The target is a protein from Verrucomicrobiota that contains a LysR-type helix-turn-helix domain, a fold that typically binds DNA in bacterial transcriptional regulators. Its site consists of several short helical stretches and the loops beside them. The binder is a helical miniprotein of 75 residues.

Target sequence: MRPHRRDVLMKPILDSHKLLAFVTLARCGSFTQTANELFLTQSAVSHAIKSLEMELECRLFDRLGRKVCLTPAGKRLLDHARRILDEMQHARASVKTLFIDKSSGPSDQEHPWPKVAVE

Starting binder: SYEEKKEKLVERNRELGEKVEEVGDEELLDEYISIALDIFIEFQSYPPEEITEEQFNKIYNRLEKRVDEFEKKLQ

The two are predicted to dock like this:
């Protein structure tokens, strides 16, 4: 029959932090540059990538001399990882807009919402 | 002053990375990576002109507390 409960048996959720390291490495093509951009050590970037590869049971990058290149599996993951990270950023932004837009229609910014518990 | 506080937290985080690598525990390294990337994400997500001092302090204090707690695990 139609499997609308197909997702009940879920695989472990991929770690968004490791996806961020992965996407950044794919863009930079360099472990050193990726580490610098993300405030990580190079070995931590390598560990994040290796951890993803172990979890997915496939290689995501090939090293070709000084360059780091995506495998076919890496290219497929990159498309998904970009959408995942982008949606996470959009979700954060959407929540912030809710405080501005929904409280008074599009913008009721004079609300002194209690952002702190210093009452 | 925001930039100074951000720079100090980033530098402290780098020092923790070196410590974590000396320990060699994969679970601690995963936790370090998560903390470091949250620092990067949180501070990248707010342009300077869009964040209030109150918002910055809340983010900074939360991140600093996570770093403090993690550092104790390395002792």
């Amino acid at each position: 029959m139609r499997p609308h409960r197909r997702d009940v048996l879920m695989k472990p959720i991929l770690d968004s932090h490791k996806l961020l390291a992965f996407v950044t490495l794919a863009r930079c093509g360099s472990f050193t540059q990726t580490a610098n951009e993300l405030f990580l050590t190079q070995s931590a970037v390598s560990h994040a990538i290796k951890s993803l590869e172990m979890e997915l049971e496939c290689r995501l990058f090939d090293r070709l001399g000084r360059k780091v290149c995506l495998t076919p599996a890496g290219k497929r993951l990159l498309d998904h990882a970009r959408r995942i990270l982008d949606e996470m950023q959009h979700a954060r932004a959407s929540v912030k807009t809710l405080f501005i837009d929904k409280s008074s229609g599009p913008s009721d910014q004079e609300h002194p919402w209690p952002k702190v518990a210093v009452e | 002053s925001y930039e100074e506080k951000k720079e100090k937290l980033v530098e402290r985080n780098r020092e923790l990375g070196e410590k974590v690598e000396e320990v060699g525990d994969e679970e601690l390294l995963d936790e370090y990576i998560s903390i470091a990337l949250d620092i990067f994400i949180e501070f990248q997500s707010y342009p300077p002109e869009e964040i209030t001092e109150e918002q910055f302090n809340k983010i900074y204090n939360r991140l600093e507390k996570r770093v403090d707690e993690f550092e104790k695990k390395l002792q």

At the center of the site, target F39, L40 and T41 form a loop, with L38 just before it and S43, A44, H47 and A48 on the helix after it. Target H17, K18 and L20 lie on another helix. The binder lays its second helix across this surface, while its first helix reaches the loop.

All structures and effects on binding described here are computed, and none has been measured. Each mutant is built on the best design so far, called the reference, and compared with it. Residues belong to the binder unless labeled as the target's.

The mutant I33->Y/S34->N comes out far behind the starting design in the prediction. On the second helix, I33 rests against target A44, H47 and A48, and S34 donates or accepts a hydrogen bond at target H17. The mutant cannot be placed reliably on the target. Tyrosine may be too bulky for the space over the alanines, although the asparagine could also contribute.

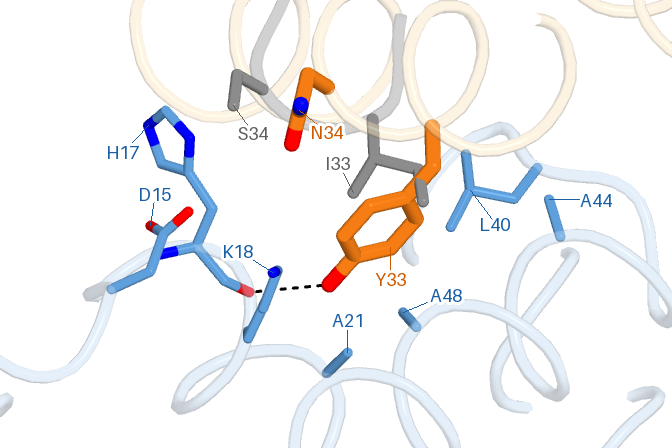
I33->Y/S34->N near target H17, A44 and A48, with old side chains in gray, new ones in orange and target residues in blue. The close-ups each come from a single predicted structure, whose polar contacts are dashed; the description keeps to bonds found in a majority of the models.

With N13->S/S34->K, the prediction puts the mutant ahead. N13, on the first helix, only grazes target F39, and serine there makes no lasting contact. K34 trades the serine's hydrogen bond for packing against target H17, plausibly by laying its long aliphatic stem along the ring. The gain cannot be divided between the two substitutions, and both enter the reference.

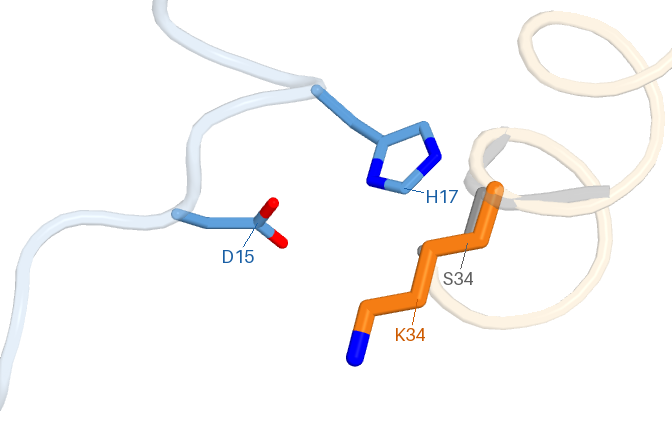
S34->K beside target D15 and H17.

K34->S/A36->R falls far behind in the prediction. K34 packs on target H17, and A36 sits at the edge of target L38, F39 and L40, but the mutant has no dependable binding mode. Since the starting design docks with serine at 34, the arginine is the likelier cause: a long, charged side chain probably fits poorly so close to this hydrophobic loop.

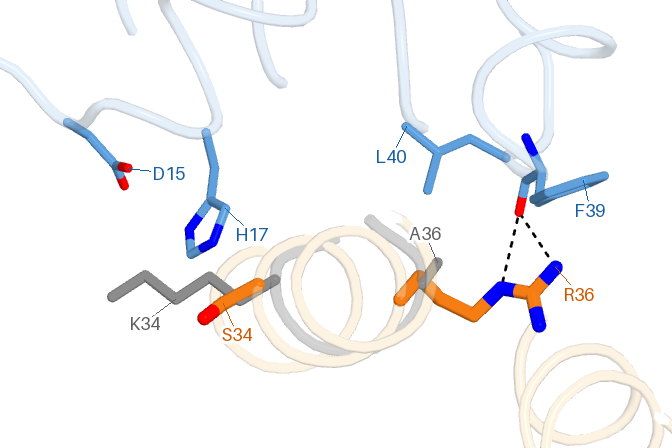
K34->S/A36->R with target H17, F39 and L40.

V10->W/L37->Y also ends up far behind in the prediction. V10 touches target F39 from the first helix, and L37 sits among target H17, L38 and L40. With two large aromatics in their place, the model finds no convincing complex. Crowding at either position could be responsible.

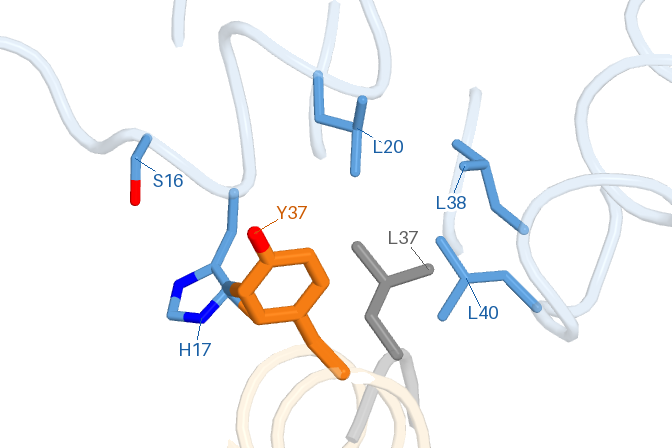
L37->Y among target H17, L20, L38 and L40.

The prediction places R14->G/D38->S behind the reference. On the first helix, R14 leans on target F39, a contact that glycine cannot keep. On the second, D38 hydrogen-bonds to target H17 and packs against it, whereas the shorter serine hardly reaches it. Y32 also loses its contact with target L40. Either shortened side chain may matter, and glycine tends to destabilize helices as well.

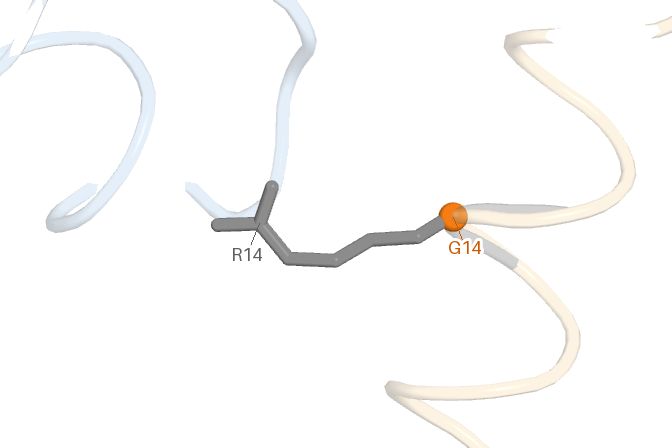
R14->G, with the old binder superimposed on the new pose and no target residue near enough to be drawn.

F40->I comes out about level in the prediction. F40, on the second helix, spreads over target L20, E37, L38 and F39, while isoleucine keeps only F39. Elsewhere, I39 loses touch with target F39 and D30 gains packing on target H47. The broad reach of the ring thus seems dispensable, at least when another hydrophobic residue replaces it. The reference keeps F40.

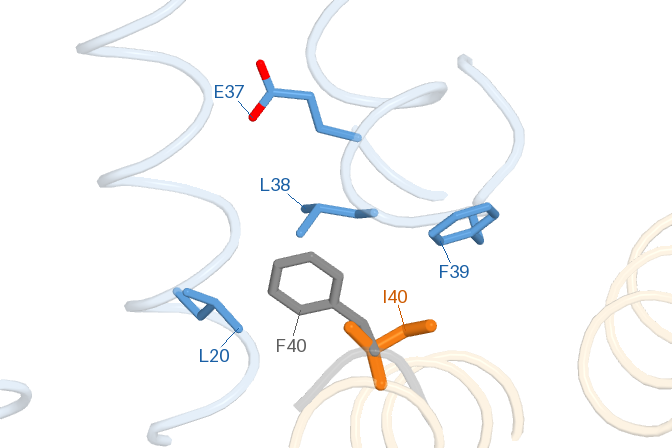
F40->I facing target L20, E37, L38 and F39.

E26->I/L37->I moves ahead in the prediction. Near the start of the second helix, E26 packs on target H47, which I26 merely brushes. I37 has the same partners as the leucine, target H17, L38 and L40, and I33 now packs on target A48. Isoleucine branches closer to the backbone than leucine does, which may seat the helix more snugly. Both substitutions are carried forward.

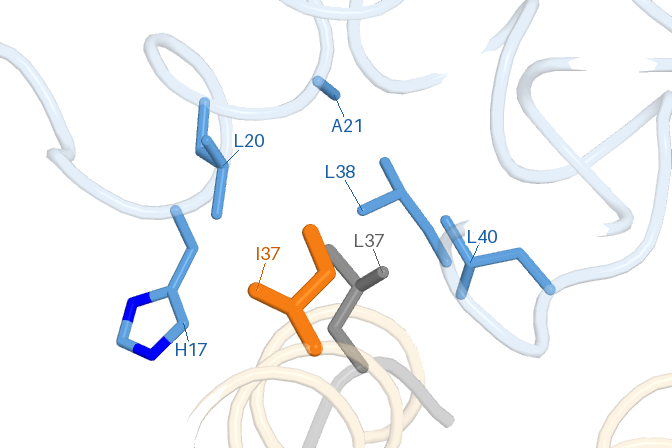
L37->I among target H17, L20, L38 and L40.

For R14->Q/Y46->F, the predicted result is behind the new reference. R14 now hydrogen-bonds to the backbone of target N36, while the shorter glutamine only skims target F39, L40 and T41. In the loop after the second helix, Y46 touches V116 near the target's C-terminus, and phenylalanine does not hold that contact. I37 also parts from target L38. The lost hydrogen bond is a plausible cause, though not an isolated one.

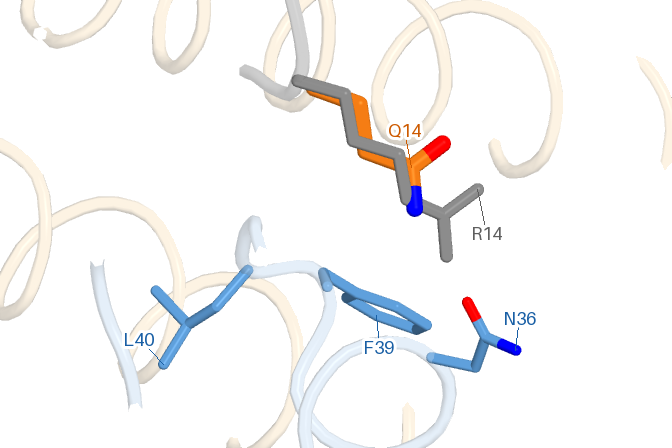
R14->Q near target N36, F39 and L40.

R14->D/E42->A lands far behind in the prediction. Aspartate gives up the hydrogen bond to the backbone of target N36 and scarcely meets target F39. Position 42, on the second helix, has no stable target contact with either side chain. Suspicion therefore falls on position 14, where a short, negative side chain cannot donate to a backbone carbonyl as arginine can.

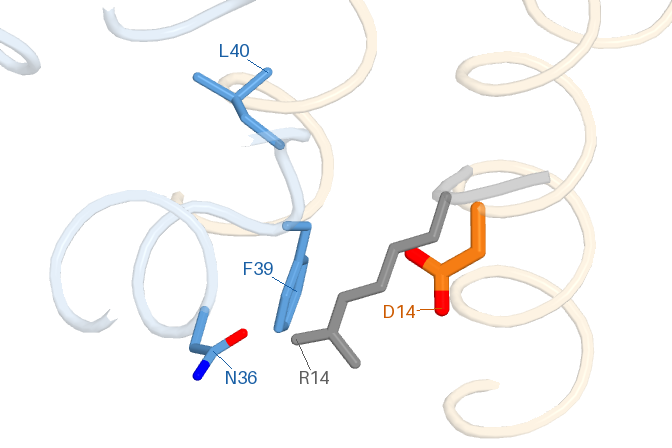
R14->D near target N36, F39 and L40.

The pair I33->V/I37->Y comes out far behind in the prediction. I33 normally covers target A44, H47 and A48, and I37 fits among target H17, L38 and L40, but no trustworthy pose emerges for the mutant. Both mutants with tyrosine at 37 have ended this way, suggesting that the space is too tight for it, although each carries a second substitution.

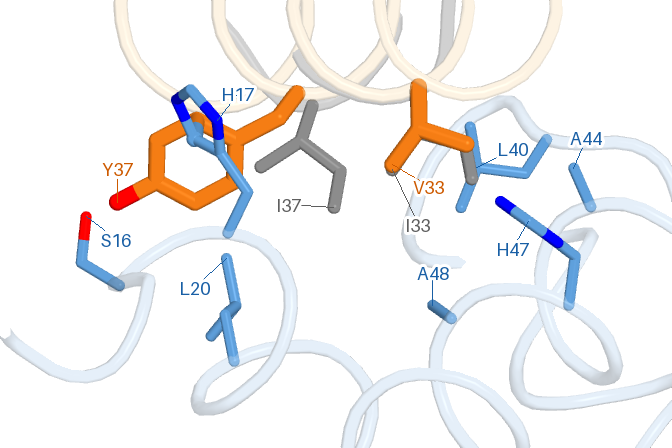
I33->V/I37->Y with target H17, L20, L40, A44 and H47.

I26->V/D30->T trails the reference in the prediction. Position 26 stays on the fringe of target H47 with either residue. D30, a turn further along the helix, forms a salt bridge with target K18 and a hydrogen bond with target H47, and threonine keeps neither. Losing the carboxylate that links these two target helices is the more likely explanation.

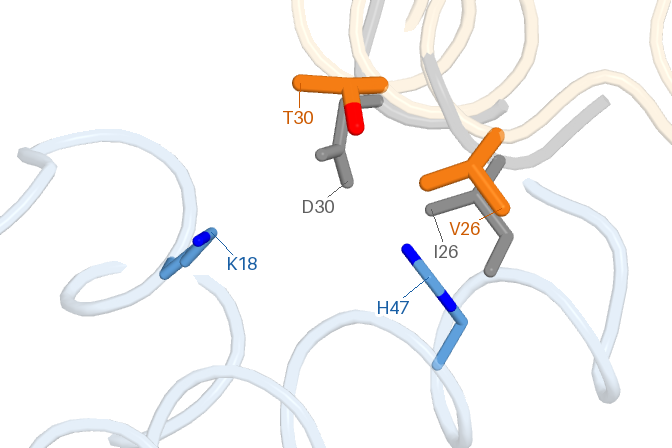
I26->V/D30->T with target K18 and H47.

On its own, the reversion I37->L comes out behind in the prediction. Leucine still contacts target H17, L38 and L40, but I33 slips away from target A48. This single change shows that isoleucine is the preferred isomer here and supports its role in the earlier gain. With the partners unchanged, the difference presumably lies in shape.

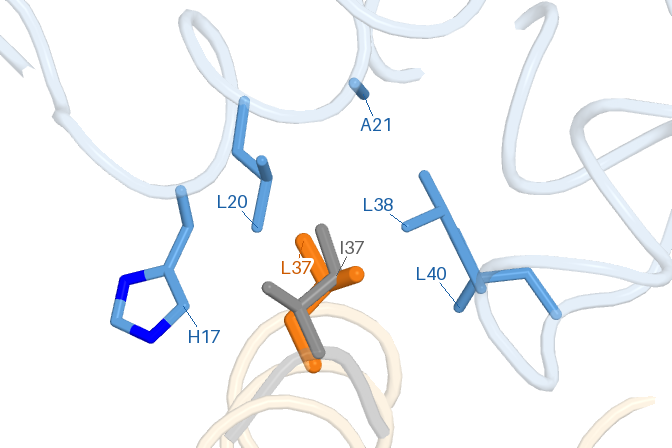
I37->L among target H17, L20, L38 and L40.

The prediction leaves I33->L/D38->N behind. Leucine at 33 keeps target A44 and A48 but exchanges H47 for K18 and L40. N38 retains the hydrogen bond to target H17 without the packing that aspartate adds. E21 gains a contact with target S43, and I37 loses target L38. These conservative changes seem to disturb a close fit, but their separate effects are unknown.

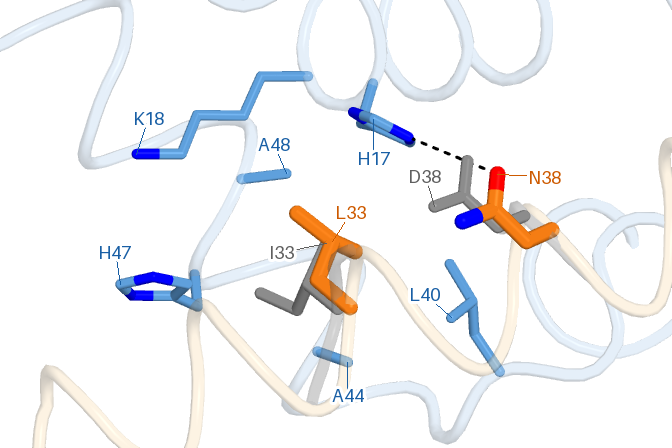
I33->L/D38->N with target H17, K18, L40, A44, H47 and A48.

E42->W/Y46->P finishes behind in the prediction. Where E42 has no regular partner, tryptophan packs on W113 in the target's tail and forms a backbone hydrogen bond with it. I59 reaches that residue too, while proline at 46 drops the contact with target V116. The binder shifts, separating I33 from target A48 and I37 from target L38. New contacts on the tail apparently fail to repay a poorer fit at the main site.

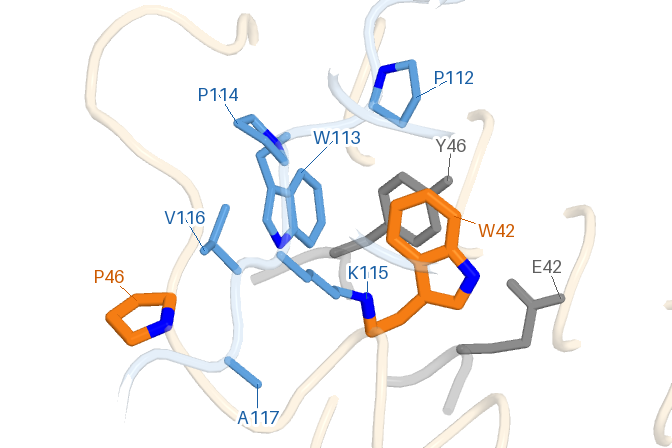
E42->W/Y46->P beside target P112, W113 and V116.

The single substitution K6->N comes out ahead in the prediction. Both side chains, early in the first helix, make only glancing contact with target F39, so local contacts do not explain the gain. Further along, however, L9 and S13 now pack on target F39 and R14 gains a hydrogen bond to target N36, even as I33 loses target A48. The first helix may be settling better against the loop. N6 joins the reference.

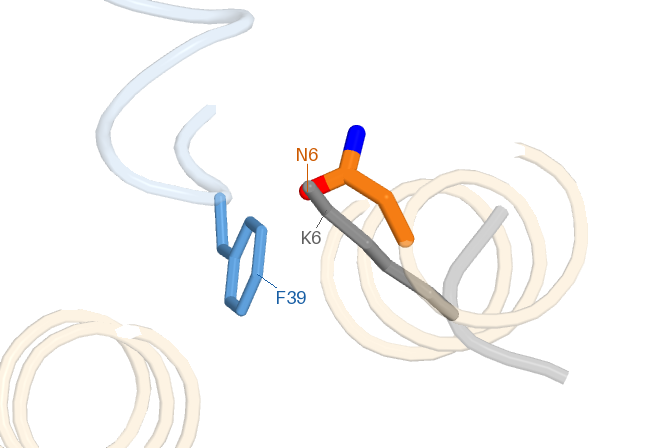
K6->N near target F39, with the old binder superimposed on the new pose.

L9->P/K58->R drops behind in the prediction. Proline still touches target F39 as L9 does, but A36 and F43 both lose that ring. On the third helix, K58 has no persistent target contact, and arginine just brushes target E119. Proline lacks the backbone NH that a helix needs, so it may distort the first helix and loosen the cluster around target F39.

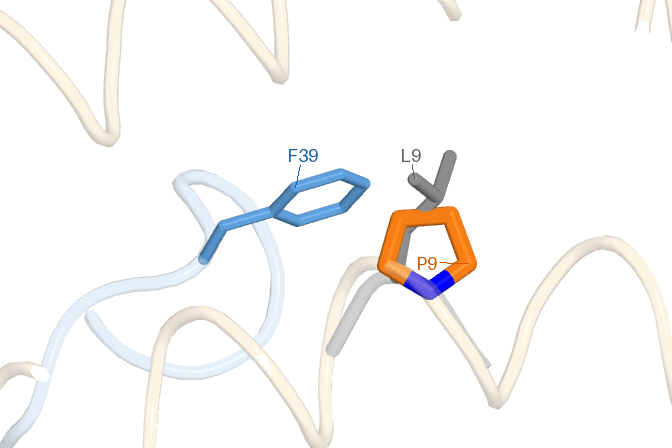
L9->P beside target F39, with the old binder superimposed on the new pose.

D30->N/I39->V comes out far behind in the prediction. Asparagine preserves the hydrogen bond to target H47 but cannot form the salt bridge with target K18. Valine at 39 still packs on target F39, yet L9 and S13 lose that residue, and I33 loses target L40. Together with the threonine mutant, this suggests that the charge at 30 matters, though the smaller valine may share the responsibility.

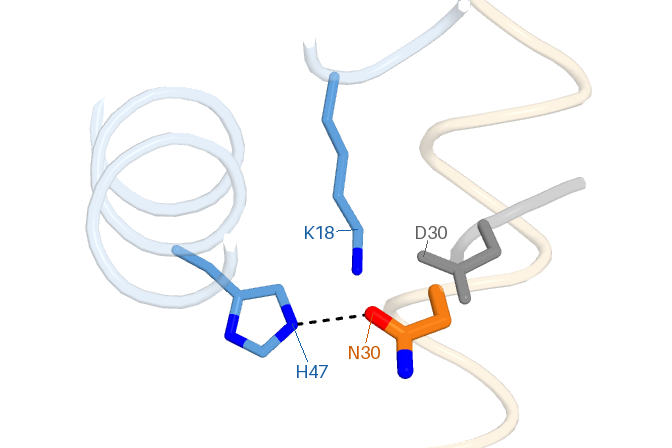
D30->N with target K18 and H47.

The prediction finds little to choose between I39->L/Y46->L and the reference. Leucine at 39 packs on target F39 just as isoleucine does, and in this pose neither tyrosine nor leucine at 46 stays in contact with the target. Both positions appear to tolerate these replacements, and the reference is unchanged.

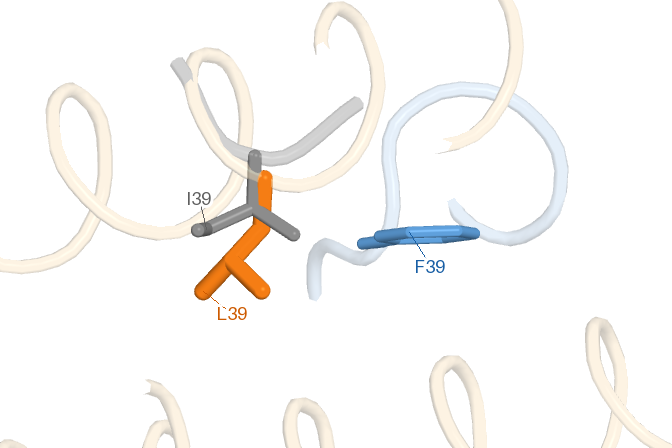
I39->L beside target F39.

R14->L alone puts the design far behind in the prediction. Arginine hydrogen-bonds to target N36 and to the backbone of target L40, while leucine can only pack on target F39 and L40. E21 picks up target S43, but L9 and S13 lose their packing on target F39, and S13 also loses a hydrogen bond to its backbone. In line with the glycine, glutamine and aspartate mutants, arginine's reach and donor groups seem to hold the first helix in place.

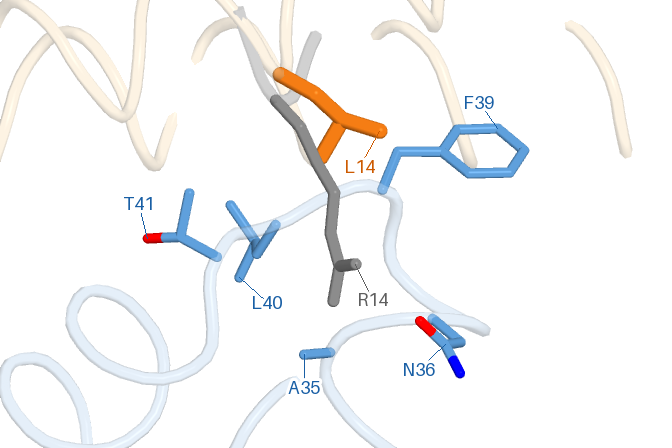
R14->L with target N36, F39 and L40.

The best design overall carries K6->N/N13->S/E26->I/S34->K/L37->I. It comes out far ahead of the start in the prediction, and its interface is modeled with confidence.

Final binder: SYEEKNEKLVERSRELGEKVEEVGDIELLDEYIKIAIDIFIEFQSYPPEEITEEQFNKIYNRLEKRVDEFEKKLQ

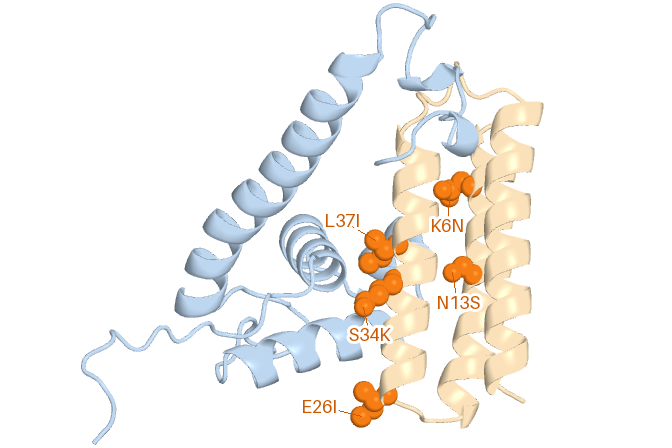
The final complex, with the target in pale blue, the binder in pale orange and the side chains that differ from the start as orange spheres.

The predictions favor a binder that surrounds the target's hydrophobic loop with closely fitted side chains. L9, V10, S13, A36, I39, F40 and F43 gather around target F39, while Y32, I33, A36 and I37 cover target L40. Isoleucine is preferred to leucine at 37, and the best designs keep isoleucine at 33 and alanine at 36. Positions 39 and 40 accept some other hydrophobic residues, and asparagine does better than lysine at 6, apparently indirectly.

Around this core, the predictions favor specific polar partners: arginine at 14 for target N36 and the loop backbone, and aspartate at 30 for target K18 and H47. K34 and D38 engage target H17, and E21 hydrogen-bonds to target T41, though their individual contributions are not isolated. They argue against replacing R14 and, less directly because the substitutions came in pairs, against removing the charge at 30, adding bulk at 33, 36 or 37, putting proline in the first helix, or reaching for the target's tail at the expense of the main site.